The binder covers a largely helical surface of tRNA(Phe) 7-((3-amino-3-carboxypropyl)-4-demethylwyosine(37)-N(4))-methyltransferase, where small nonpolar side chains lie among charged ones. It is a nanobody, numbered here sequentially rather than by an antibody scheme. Every structure and outcome below reflects a computer prediction of the interface, not a laboratory measurement.

Target sequence: MEFSQYKANAMGKLEAAKSKGLVDEGVIEVLNAFNSHPDIFTTSSCAGRLQLIVLPDIGRKDSVELRKTWHRPVEFEEVKDALDNLDIPSNSIVILQGQSPIFHIACRTMELAQKFRGIVHSQGWKYSSLLTGNEDKWVVEILSANRIDNLLYREGVIDSPDDERLKFIIEESNKILVKAQARLEALEYIPSGL

Starting binder: QVQLQESGGGLVAAGGSLRLSCAASGNVSSLYGVGWYRQAPGKERELVASILYEDITRYADSVKGRFTISRDNAKNTVYLAMASLKPEDTAVYYCAAMDMFKLRSYRLTEKTAHYWGQGTQVTVSS

The two are predicted to dock like this:
């Protein structure tokens, strides 16, 4: 399949996802700017998130991982409400994770992919990497080094942090997302310099 | 909730300078970005300048090199220093802000702003 056909198919999928509200509103302008370049297209994106994750005891049959996800910074009360309303199984680990935005970009040539990766790396997306495909396209992952995983407690074994500690954890986790979101506009200008 | 109060507007001769202030109160730690809009009589409101988290700034082309946005975090105040003022800068200037807990986009626009001040008049005489 030629690159232009891969791009046309991906744009069709993206427009369908947009019409269903499945694309994070906070990254749409970046996606539009990337897709404006004839030799690149976006394959996936995430606007960054805060997640409350409940990992069950691995040895327990029928245990189910639970997640609460926000695509924005979160207030203390929101996290407390989520914790109070989750049916957390005994011996589960409870984690609050903050993660910066992620993008996957297909490039027509390896040379273009390497140039693109170098530019995003220089702008602070330090974990960005070239992922090799087995076809006529080269995928770049745009990713910052910053993620935070906070082990909050183990249900029935170690108590949750007190309110002051939890507020601190939430505040520091929010900074991971807010810092990355404020840098998103610079990504819009990369295609014009390729 | 956040409240925004503008000050520093007034009448100034062409070529002159003014400094606008936008003082924020309430839950100011929730602010992601702050900026200035202006609206001349009979015109649509337009973005003048914005300052986002970590002091990332943006300016309208019409004011680049003449206007400077800055912030004093100790006073929870954002300033718009306006120099080399022209009659076409005459407008009501509004402070607008975005709340990080309500973010849907990273860019300050009329649709993404969550808080607005009441406005301050700037009049530049020829």
């Amino acid at each position: 399949m030629e690159f232009s056909q891969y791009k046309a198919n991906a744009m069709g999928k993206l427009e369908a996802a947009k019409s269903k509200g499945l694309v994070d509103e906070g990254v749409i302008e970046v996606l539009n700017a990337f897709n404006s370049h004839p030799d690149i297209f976006t394959t996936s994106s995430c606007a960054g998130r805060l997640q409350l994750i409940v990992l069950p005891d691995i040895g327990r049959k029928d245990s189910v991982e639970l997640r609460k996800t926000w695509h924005r910074p979160v207030e203390f009360e929101e996290v407390k409400d989520a914790l109070d309303n989750l049916d957390i199984p005994s011996n589960s680990i409870v984690i609050l994770q903050g993660q910066s935005p992620i993008f996957h970009i297909a490039c027509r040539t390896m040379e273009l992919a390497q140039k693109f990766r170098g530019i995003v790396h220089s702008q602070g997306w330090k974990y960005s990497s070239l992922l090799t495909g087995n076809e006529d396209k080269w995928v770049v992952e745009i990713l910052s080094a910053n993620r935070i995983d906070n082990l909050l407690y183990r249900e029935g074994v170690i108590d949750s942090p007190d309110d002051e500690r939890l507020k601190f954890i939430i505040e520091e986790s929010n900074k991971i997302l807010v810092k990355a979101q404020a840098r998103l506009e610079a990504l819009e200008y990369i295609p014009s310099g390729l | 909730q956040v409240q925004l109060q503008e000050s520093g507007g007034g009448l100034v001769a062409a070529g002159g300078s003014l400094r606008l202030s936008c003082a924020a109160s309430g839950n100011v730690s929730s602010l992601y970005g702050v900026g200035w809009y202006r609206q001349a009589p009979g015109k649509e409101r337009e973005l003048v300048a914005s300052i986002l988290y970590e002091d990332i700034t943006r300016y309208a082309d019409s004011v680049k090199g003449r206007f400077t946005i800055s912030r004093d975090n100790a006073k929870n105040t954002v300033y718009l220093a306006m120099a080399s003022l022209k009659p076409e800068d005459t407008a009501v200037y509004y402070c607008a802000a975005m709340d990080m807990f309500k973010l849907r986009s990273y860019r300050l626009t009329e649709k993404t702003a969550h808080y607005w001040g009441q406005g301050t008049q700037v009049t530049v005489s020829s």

The starting binder is the first baseline, meaning the best design so far. All mutations are in the binder.

## Mutant 1: positions 56 and 100

The predicted effect of I to L at position 56 and M to Q at position 100 is detrimental. In CDR2, leucine keeps isoleucine's contact with target A182 but loses R183. In CDR3, glutamine still meets target P73 and V178, though its polar amide may suit them less well than methionine does.

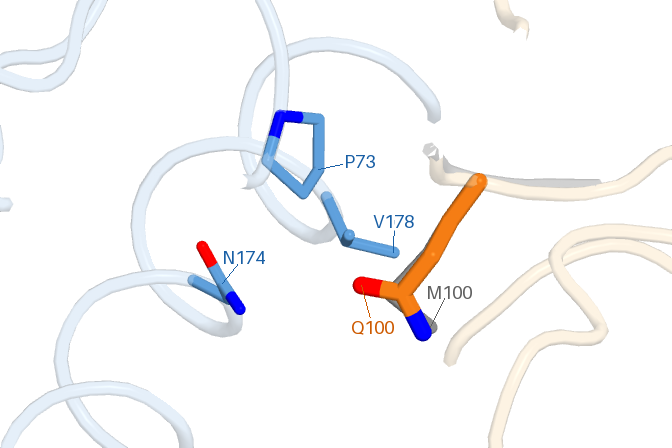
M to Q at position 100, with the old side chain gray, the new one orange, and target P73, N174 and V178 blue. Here and below, any dashes link polar atoms that lie close in one sampled model; the text counts only contacts that most of the models share.

## Mutant 2: positions 100 and 104

With M to Y at position 100 and R to D at position 104, the binder is expected to bind far worse. It cannot be placed reliably. Tyrosine may crowd methionine's spot against target P73 and V178, while aspartate could repel target E25, arginine's salt-bridge partner.

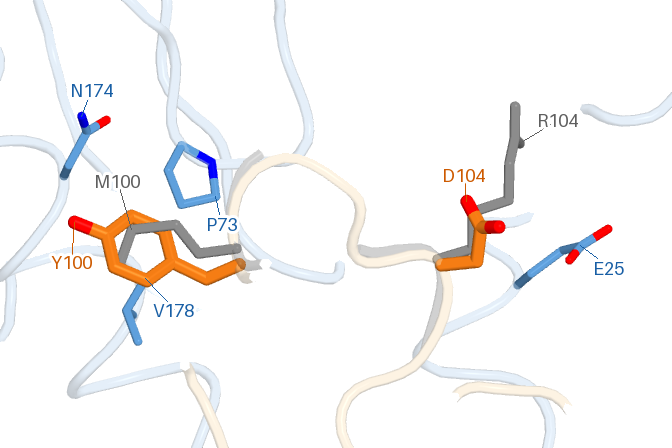
M to Y at position 100 and R to D at position 104, with target E25, P73 and V178.

## Mutant 3: positions 56 and 101

I to W at position 56 and F to D at position 101, versus the baseline: a large predicted advantage to the baseline. No dependable pose emerges. Tryptophan adds bulk beside target A182 and R183, and aspartate replaces a ring resting on target P73, V74 and E75 with a charge that E75 may repel.

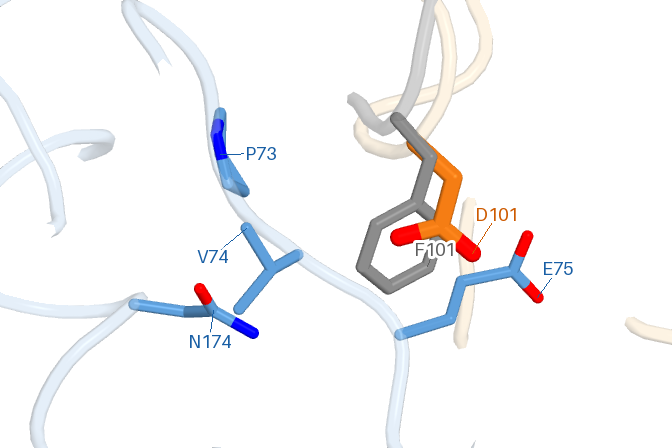
F to D at position 101, overlaid on the earlier pose beside target P73, V74 and E75.

## Mutant 4: positions 32 and 53

The computed effect of Y to I at position 32 and Y to V at position 53 is strongly detrimental. Both tyrosines lean on target V178, with binder Y32 (CDR1) also covering target A182, and binder Y53 target K179. Shorter, branched replacements may fit poorly, but the mutant's placement is uncertain.

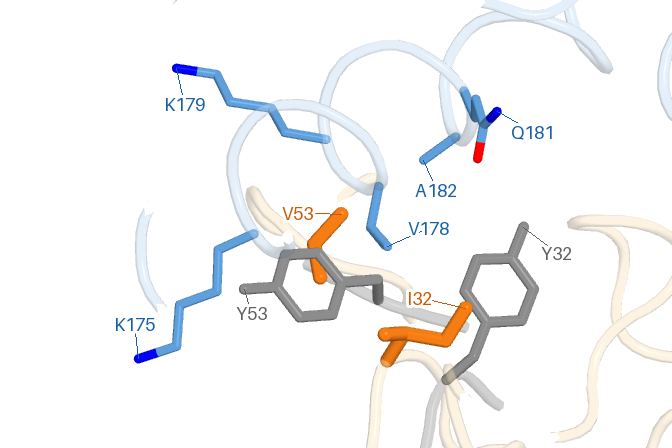
Y to I at position 32 and Y to V at position 53, with target V178, K179 and A182.

## Mutant 5: positions 101 and 103

Given F to Y at position 101 and L to Q at position 103, binding is predicted to be far worse. There is no trustworthy pose. Leucine only grazes target R72 and Q181, so suspicion falls on the hydroxyl added near the target's P73 loop, although neither mutation is tested alone.

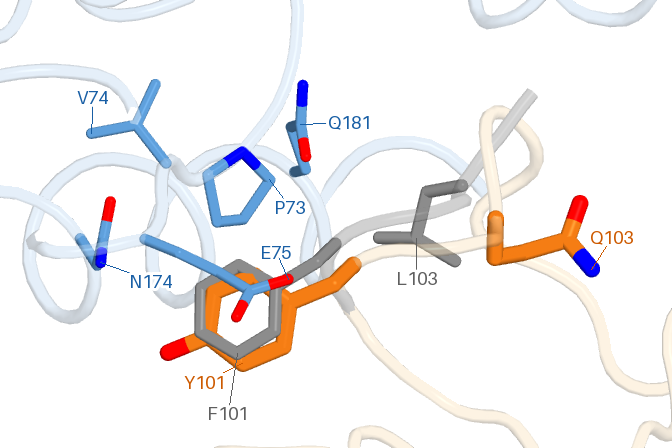
F to Y at position 101 and L to Q at position 103, with target P73, E75 and Q181.

## Mutant 6: positions 52 and 53

L to W at position 52 and Y to W at position 53, against the baseline: the prediction heavily favors the baseline. There, leucine skims target A182 and tyrosine lies against target V178 and K179. The mutant's position is unresolved, perhaps because adjacent tryptophans are too bulky for this helix face.

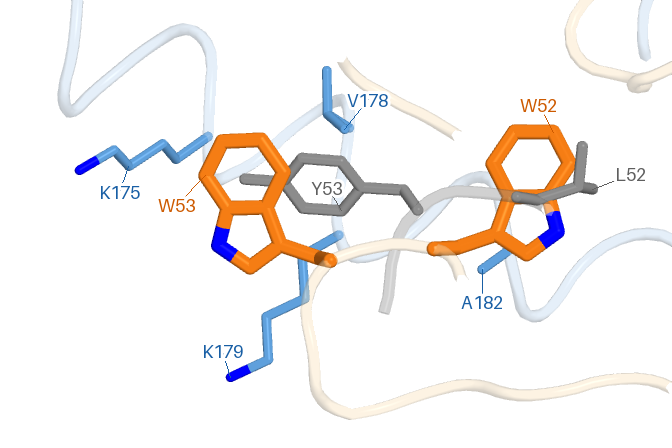
L to W at position 52 and Y to W at position 53, with target V178, K179 and A182.

## Mutant 7: positions 58 and 106

The modelled effect of R to N at position 58 and Y to D at position 106 is severely detrimental. No reliable complex results. Asparagine cannot reproduce arginine's salt bridge to target E185. Tyrosine nestles among target G26, V30, L184 and E185 and hydrogen-bonds to E188, an acidic setting that probably disfavors aspartate.

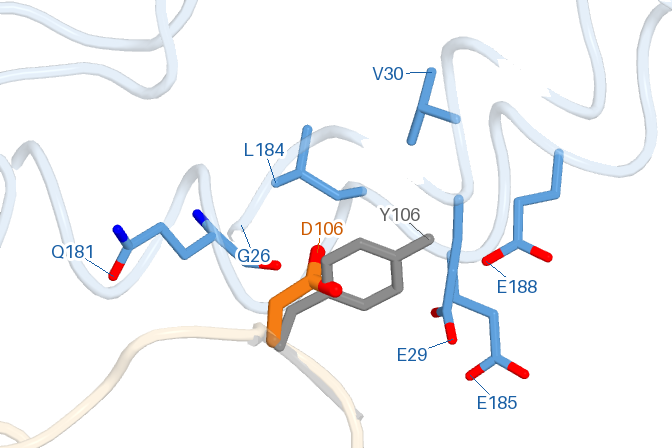
Y to D at position 106, overlaid on the earlier pose beside target G26, L184, E185 and E188.

## Mutant 8: positions 54 and 56

With E to G at position 54 and I to Y at position 56, the binder is expected to bind better. Glycine gives up a salt bridge to target K179, while tyrosine keeps isoleucine's contacts with target A182 and R183, perhaps covering them more fully. Elsewhere, binder Y106 trades target V30 and E185 for A47 and a hydrogen bond to Q181, and binder R104 loses its backbone bond to target G26. This becomes the baseline.

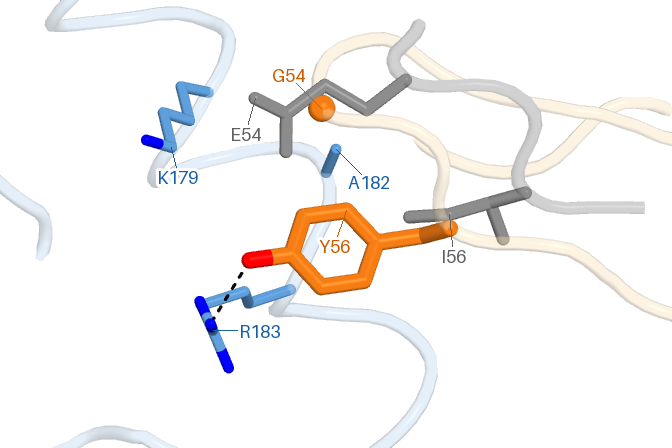
E to G at position 54 and I to Y at position 56, with target K179, A182 and R183.

## Mutant 9: positions 58 and 107

R to K at both positions 58 and 107, versus the baseline: predicted advantage to the mutant. Binder K58 preserves the salt bridge to target E185. Binder K107 keeps the bridge to target E188 and regains one to E29, present at the start. Lysine may fit this acidic patch more comfortably. Both mutations carry forward.

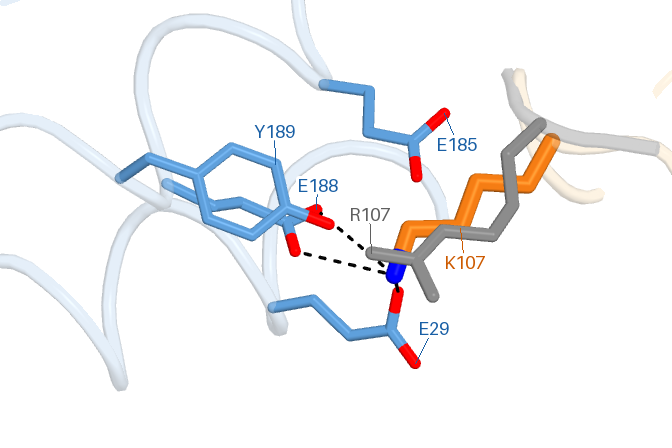
R to K at position 107, with target E29, E185 and E188.

## Mutant 10: positions 32 and 107

The predicted effect of Y to I at position 32 and K to H at position 107 is strongly detrimental. The binder's placement becomes doubtful. Isoleucine lacks the hydroxyl for tyrosine's hydrogen bond to the target A182 backbone, and mostly neutral histidine is unlikely to sustain lysine's bridges to target E29 and E188.

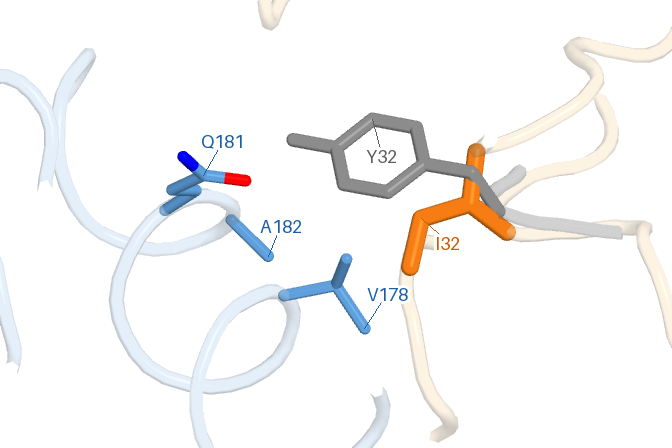
Y to I at position 32, overlaid on the earlier pose beside target V178, Q181 and A182.

## Mutant 11: positions 53 and 104

Given Y to S at position 53 and R to K at position 104, binding is predicted to improve. Serine sheds tyrosine's packing against target K175 and K179, retains V178 and hydrogen-bonds to the K179 backbone, possibly seating CDR2 more snugly. Binder M100 gains contact with target N174, while position 104 still only brushes target E25 and G26. This is the new baseline.

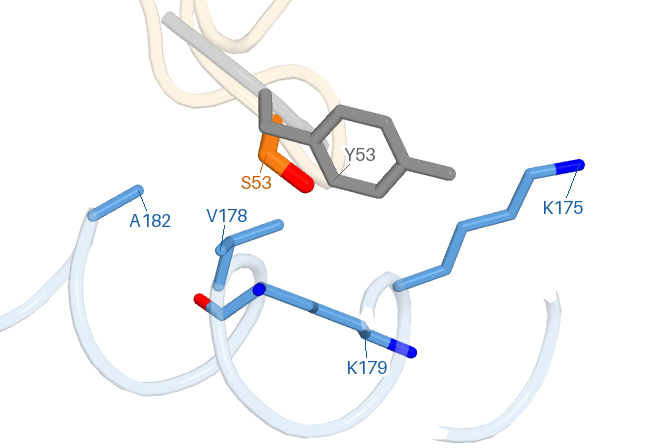
Y to S at position 53, with target K175, V178 and K179.

## Mutant 12: positions 54 and 101

G to E at position 54 and F to Y at position 101, against the baseline: a large computed advantage to the baseline. Tyrosine keeps phenylalanine's contacts and adds a hydrogen bond to target N174, and binder D55 gains a salt bridge to target R183. However, position 54 loses its backbone bond to that arginine, and binder S53 loses its hold on target V178 and K179. These losses may outweigh the gains.

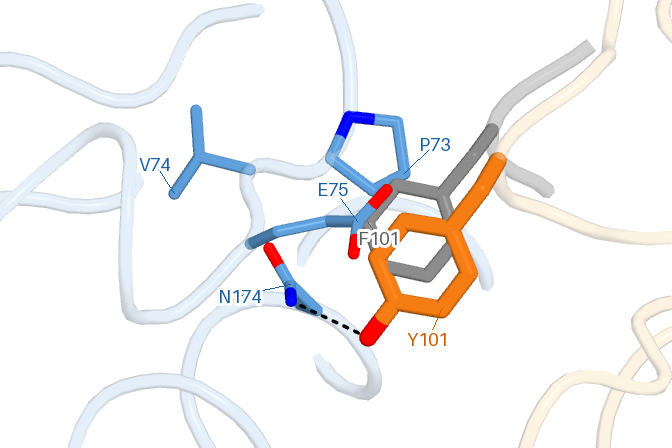
F to Y at position 101, with target P73, V74, E75 and N174.

## Mutant 13: positions 29 and 104

The modelled effect of S to I at position 29 and K to P at position 104 is severely detrimental. No clear pose remains. Serine hardly reaches target E171, and lysine only skims target E25 and G26, so contacts do not explain the result. Proline may distort CDR3.

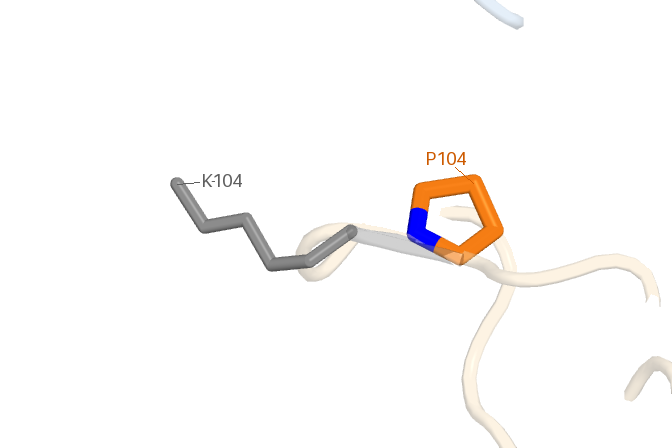
K to P at position 104, overlaid on the earlier pose, with no target residue close enough to draw.

## Mutant 14: positions 58 and 106

With K to G at position 58 and Y to T at position 106, the binder is expected to bind far worse. Its orientation is uncertain. Glycine removes the charge paired with target E185. Threonine is probably too short to replace tyrosine, which spans target G26, A47 and L184 and hydrogen-bonds to D24 and Q181.

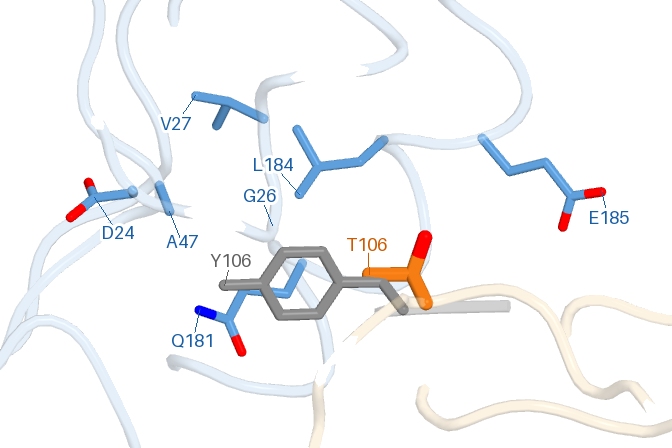
Y to T at position 106, with target D24, G26, A47, Q181 and L184.

## Mutant 15: positions 55 and 56

D to I at position 55 and Y to H at position 56, versus the baseline: predicted advantage to the baseline. Aspartate only grazes target R183, whereas isoleucine rests on target K179, and histidine keeps tyrosine's partners. Yet binder Y32 loses its hydrogen bond to target A182, and binder L52 and S53 lose packing on target A182 and V178 respectively, suggesting a looser fit.

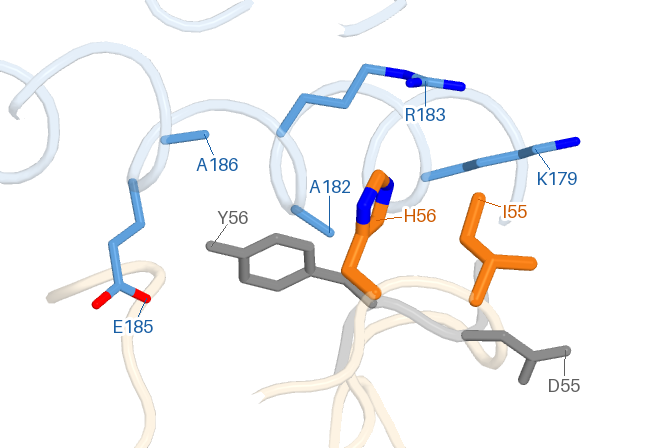
D to I at position 55 and Y to H at position 56, with target K179, A182 and R183.

## What this target wants

Mutant 11 is the best design, predicted to bind far better than the start. It carries S53, G54, Y56, K58, K104 and K107.

Final binder: QVQLQESGGGLVAAGGSLRLSCAASGNVSSLYGVGWYRQAPGKERELVASILSGDYTKYADSVKGRFTISRDNAKNTVYLAMASLKPEDTAVYYCAAMDMFKLKSYKLTEKTAHYWGQGTQVTVSS

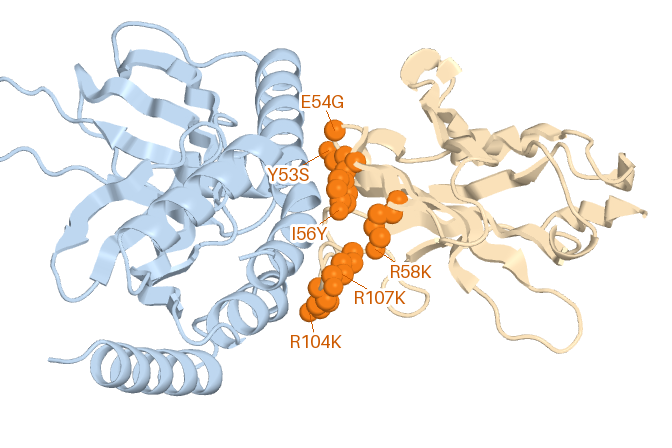
The final complex, with the target pale blue, the binder pale orange and side chains that differ from the start as orange spheres.

Mutations come in pairs throughout, so individual preferences are inferences. Along the target helix from V178 to R183, the predictions favor binder tyrosines at 32 and 56, with small residues at 53 and 54 supplying hydrogen bonds. They favor nonpolar binder M100 and F101 against the target's P73 loop, and binder Y106 reaching between target G26, A47, Q181 and L184. Opposite target E29, E185 and E188, they favor positive charge, preferably lysine, at binder positions 58 and 107.

The predictions argue against paired tryptophans at binder positions 52 and 53, aspartate or tyrosine at 101, aspartate or proline at 104, smaller replacements for Y32 or Y106, and giving up the charge at 58 or 107.